The target was an HTH tetR-type domain-containing protein.

Target sequence: MAPTEFATRRRTELFDALVDLFLAEGFAHLTLGDIAARLRCSKSTLYTLAGSKEQLVRAATVHFFRRSTEQVEARVRPITGARQRIVAYLSAVGAELSTASDQFMTDLDAFPPAREIYERNTRIAADRVRDLIDEGVTAGEFRSVHATFAADLTATMMVRIQQGGVRTRTGLDDADAYRELAALLTAGISA

Starting minibinder: GLSFEELIELYGKVFDESPEEIIAFYEEKRKAVNSLNSDEDDRFTEEAFKEYLMETLADYEAAQ

All structures and binding changes described here were predicted by computer, not measured in the lab.

## Variant 1: E51Q/Q64M

Binder E51, in helix 3, lay against the target's S42 and S44 and hydrogen-bonded to S44, while Q64 made no lasting contact. Owing to E51Q/Q64M, the predicted complex weakened. Q51 reached only S42, and M64 stayed unengaged. Losing a charged acceptor for the serine hydroxyl was the likelier cause, though neither mutation was tested alone.

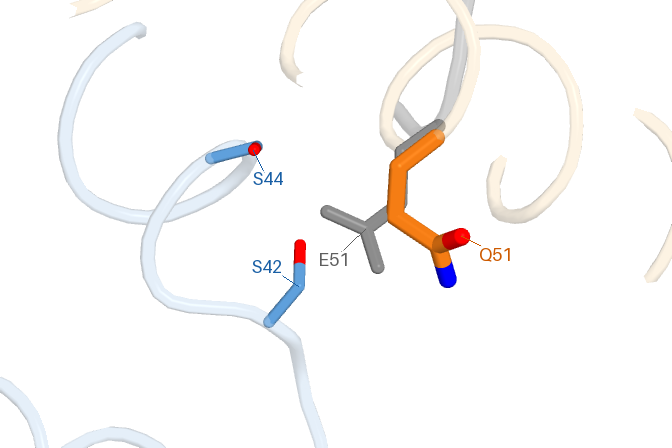
E51Q beside target S42 and S44, with the old side chain gray, the new one orange and target residues blue. Each close-up shows one of several predicted models, with close polar atoms joined by dashes; a bond that most other predictions lack is treated as absent in the text.

## Variant 2: F15M

Binder F15, in helix 1, rested against the target's P3 and F6. The model said F15M strengthened the interface, making this the running best. M15 touched the same residues, so the contacts did not explain the gain. Flexible methionine may have fitted this nonpolar patch more comfortably than a rigid ring.

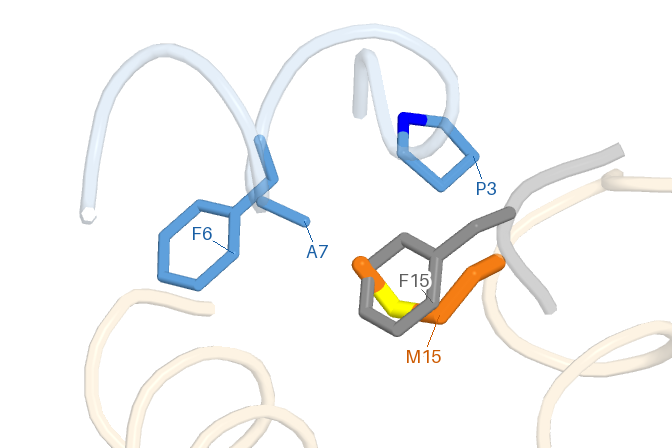
F15M with target P3, F6 and A7.

## Variant 3: K29S

Binder K29, in helix 2, leaned on target T48 and hydrogen-bonded to its backbone. With K29S, the predicted association was disfavored relative to the running best. S29 only grazed T48, suggesting that serine was too small to cover this surface.

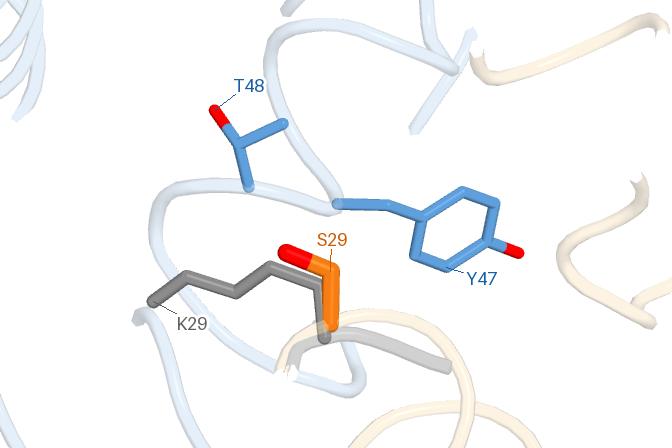
K29S near target Y47 and T48.

## Variant 4: K29E/L36F

Besides K29 and its grip on target T48, this variant replaced binder L36, which met target G51 farther along helix 2. After K29E/L36F, the predicted affinity was much lower. No reliable bound arrangement emerged, leaving no contacts to interpret. Glutamate could have been repelled by a backbone carbonyl, or phenylalanine could have crowded G51.

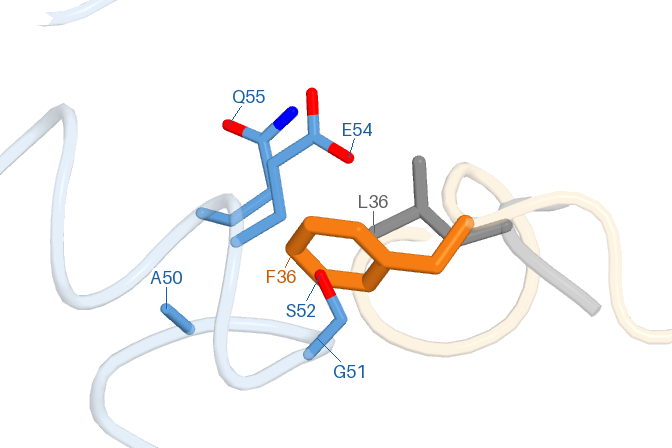
L36F, superimposed on the earlier design's pose, with target A50, G51, S52, E54 and Q55.

## Variant 5: K29R/L36Q/A48E

Binder K29 and L36 contacted target T48 and G51, respectively, and the backbone of A48, in helix 3, hydrogen-bonded to target S44. In predicted binding, the K29R/L36Q/A48E variant was impaired. R29 still touched T48 but moved its hydrogen bond to the Y47 backbone, while Q36 and E48 preserved the old contacts. Elsewhere, binder F25 and Y52 lost target R11. The larger side chains may have nudged the binder, but none could be singled out.

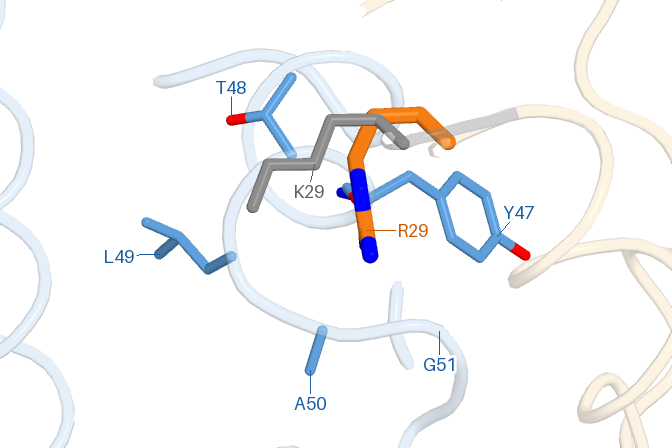
K29R alongside target Y47, T48, L49, A50 and G51.

## Variant 6: K29Q/R43L

Binder K29 held target T48, whereas R43, in the loop before helix 3, had no stable partner on the target. Owing to K29Q/R43L, the modelled complex weakened. Q29 merely brushed Y47 and T48, and L43 made no lasting contact. As with serine, poor packing at position 29 seemed the likeliest explanation.

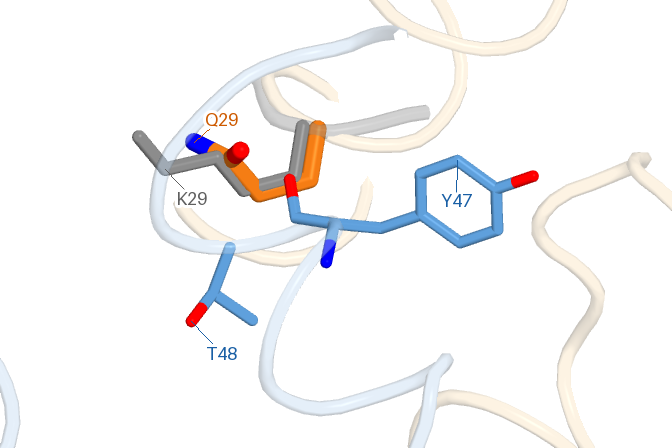
K29Q next to target Y47 and T48.

## Variant 7: F44Y/E55N

Binder F44, in the same loop, lay against target S44 and Y47. E55, in helix 3, formed a salt bridge with target R10 and hydrogen bonds with T45 and both the side chain and backbone of S42. The model said F44Y/E55N greatly weakened the interface. It could not place the binder with confidence. Shorter, uncharged asparagine probably could not sustain that polar network, although tyrosine's added hydroxyl may also have interfered.

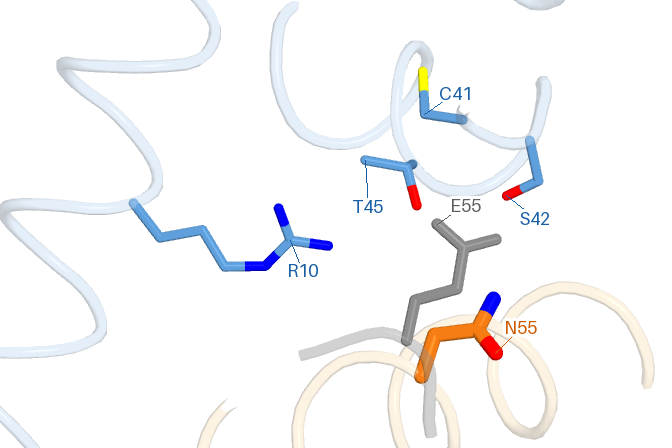
E55N with target R10, C41, S42 and T45.

## Variant 8: D59E/Y60K

Late in helix 3, binder D59 touched target F6 and formed a salt bridge with R10, while Y60 covered P3 and F6. For the binder carrying D59E/Y60K, the computed association was less favorable than for the running best. E59 kept the salt bridge but left F6, and K60 reached only F6. Lysine was plausibly a poor substitute for an aromatic ring over proline and phenylalanine.

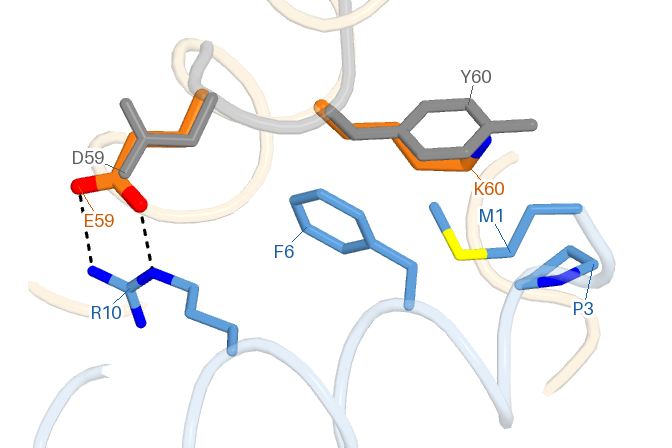
D59E and Y60K with target M1, P3, F6 and R10.

## Variant 9: K13E/D16G/K29V

Binder K13, in helix 1, made no persistent contact, D16 in the following loop skimmed target P3 and T4, and K29 engaged T48. After K13E/D16G/K29V, the predicted affinity was higher, and all three mutations joined the running best. E13 remained unengaged and G16 only grazed T4, but V29 nestled against both Y47 and T48. Lysine's hydrogen bond was therefore dispensable here. Compact nonpolar packing may have mattered more, though valine's contribution was not isolated.

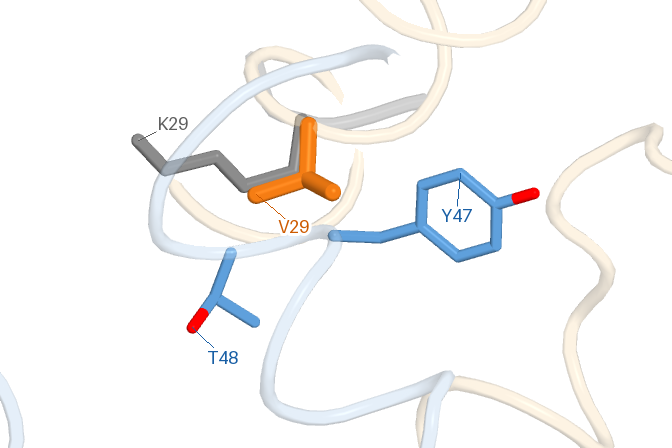
K29V beside target Y47 and T48.

## Variant 10: T56E/A63M

In helix 3, binder T56 touched target F6 and A7 and hydrogen-bonded to R10, while A63 lay at the edge of F6. The T56E/A63M variant was severely impaired in predicted binding. No dependable placement was found. Despite the nearby arginine, burying a carboxylate against F6 and A7 may have been costly, and the larger M63 could also have contributed.

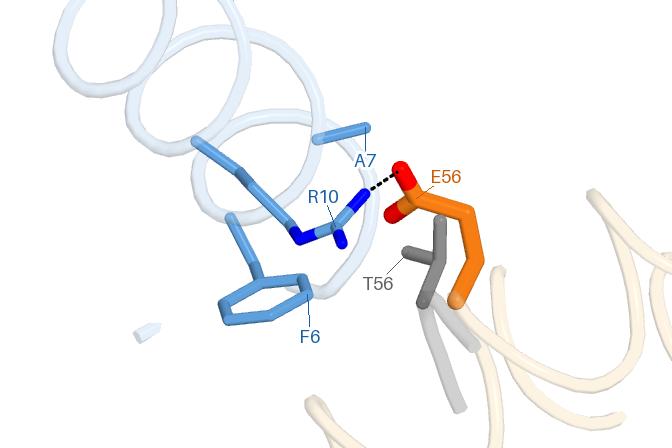
T56E with target F6, A7 and R10.

## Variant 11: Y52Q/E55T

Binder Y52, in helix 3, lay across target R11, T45 and T48 and hydrogen-bonded to R11. E55 linked R10, S42 and T45 on the target. Owing to Y52Q/E55T, the predicted complex weakened sharply. The binder's position became uncertain, plausibly because it had lost a broad aromatic surface and a charged anchor together.

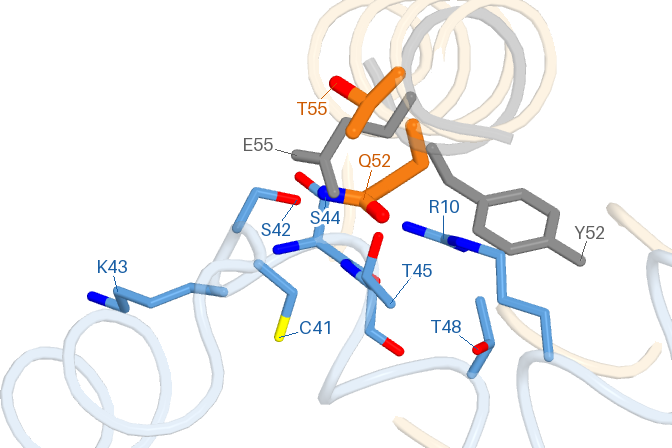
Y52Q and E55T, overlaid on the earlier design's pose, with target R10, C41, S42, K43, S44, T45 and T48.

## Variant 12: F25W

Binder F25, in helix 2, sat against target R11 and T48. The model said F25W weakened the interface substantially. W25 retained only T48, while binder M15 lost target T4 and F6, and Y52 lost its hydrogen bond to R11. The bulkier indole may have fitted poorly, although these contact changes alone did not establish why the penalty was so large.

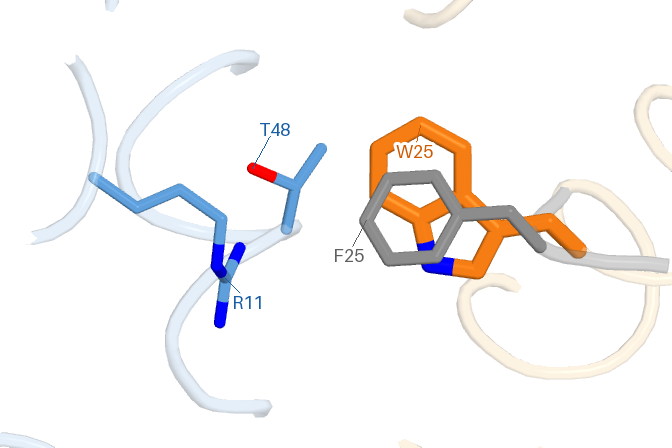
F25W near target R11 and T48.

## Variant 13: L36N/T56F

Binder L36 touched target G51 and Q55, and T56 met F6 and A7 while hydrogen-bonding to R10. With L36N/T56F, the predicted association was favored over the running best, and both mutations were kept. N36 contacted G51 and S52, and F56 spread across F6, A7 and R10. A small polar residue may have suited the target's loop, and an aromatic ring its nonpolar patch, but their effects were not separated. Binder F25 lost R11 and M15 lost T4 and F6 here too, so those contacts appeared expendable.

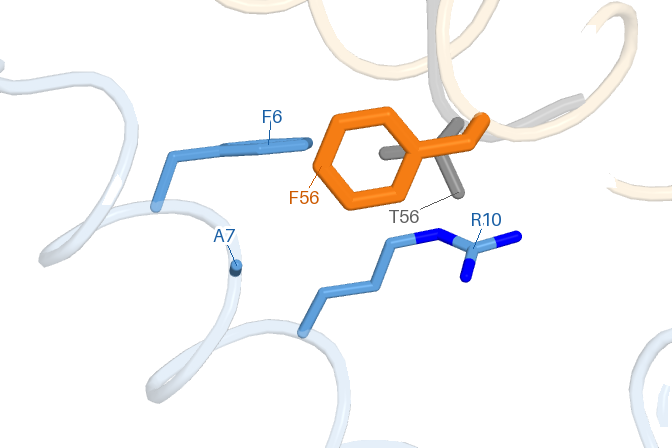
T56F with target F6, A7 and R10.

## Variant 14: D59E

Binder D59 lay against target R10 and formed a salt bridge with it. After D59E, the predicted affinity was about the same, and the running best retained aspartate. E59 made the same contacts, suggesting that either acid could reach the arginine. This pointed to Y60K as the liability in variant 8, albeit in a different background.

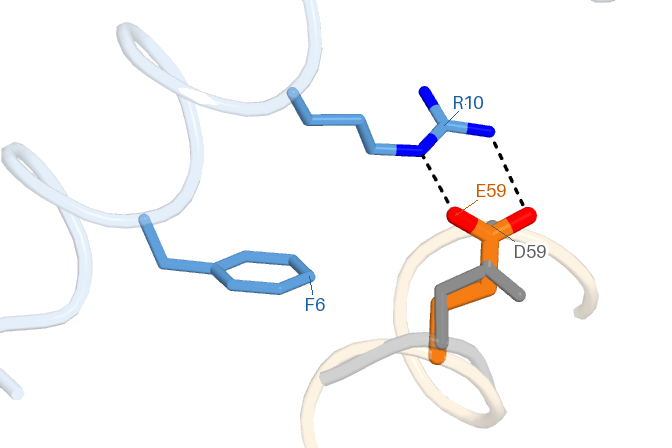
D59E beside target F6 and R10.

## Variant 15: A32I/R43L/Y52L

Binder A32, in helix 2, and R43 made glancing contact with target G51 and Y47, respectively, while Y52 covered S44, T45 and T48. In predicted binding, the A32I/R43L/Y52L variant was heavily impaired. The model settled on no trustworthy arrangement. Leucine may have covered too little of tyrosine's footprint, though the other mutations could have shared the blame.

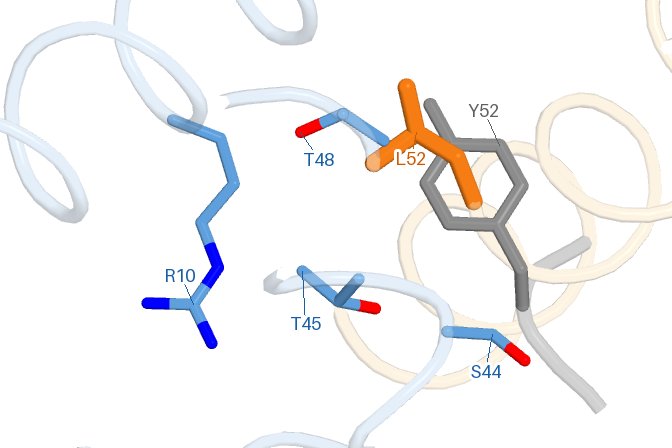
Y52L with target R10, S44, T45 and T48.

## What the predictions favored

The best design overall was variant 13, carrying K13E/F15M/D16G/K29V/L36N/T56F. It had a confidently modelled interface and was predicted to bind far better than the starting minibinder.

Final sequence: GLSFEELIELYGEVMGESPEEIIAFYEEVRKAVNSNNSDEDDRFTEEAFKEYLMEFLADYEAAQ

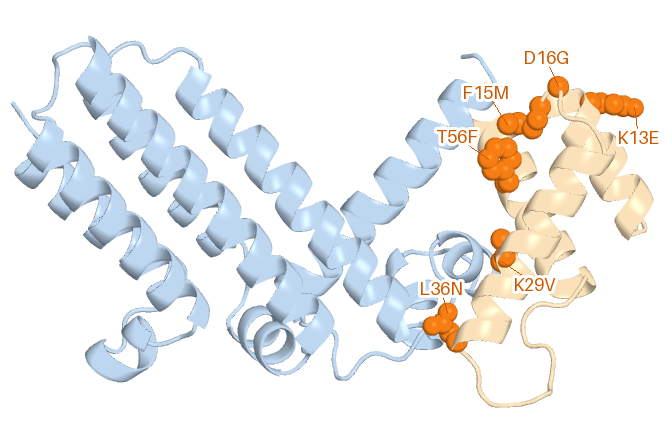
The final complex, with the target pale blue, the binder pale orange and side chains that differ from the start as orange spheres.

The predictions favored nonpolar cover for the target's P3, F6 and A7, supplied by binder M15, F56 and Y60. Around target S44, T45, Y47 and T48, they favored aromatic F25, F44 and Y52 with compact V29 and V33. Binder N36 was accommodated at the G51–S52 loop.

Acidic side chains served the polar sites: binder E51 bonded to target S44, E55 joined R10, S42 and T45, and either acid at position 59 paired with R10.

The predictions argued most directly against serine at binder position 29 and tryptophan at 25. Combined mutations also cautioned against removing the acid at 51 or 55, replacing tyrosine at 52 or 60, and placing phenylalanine at 36 or glutamate at 56.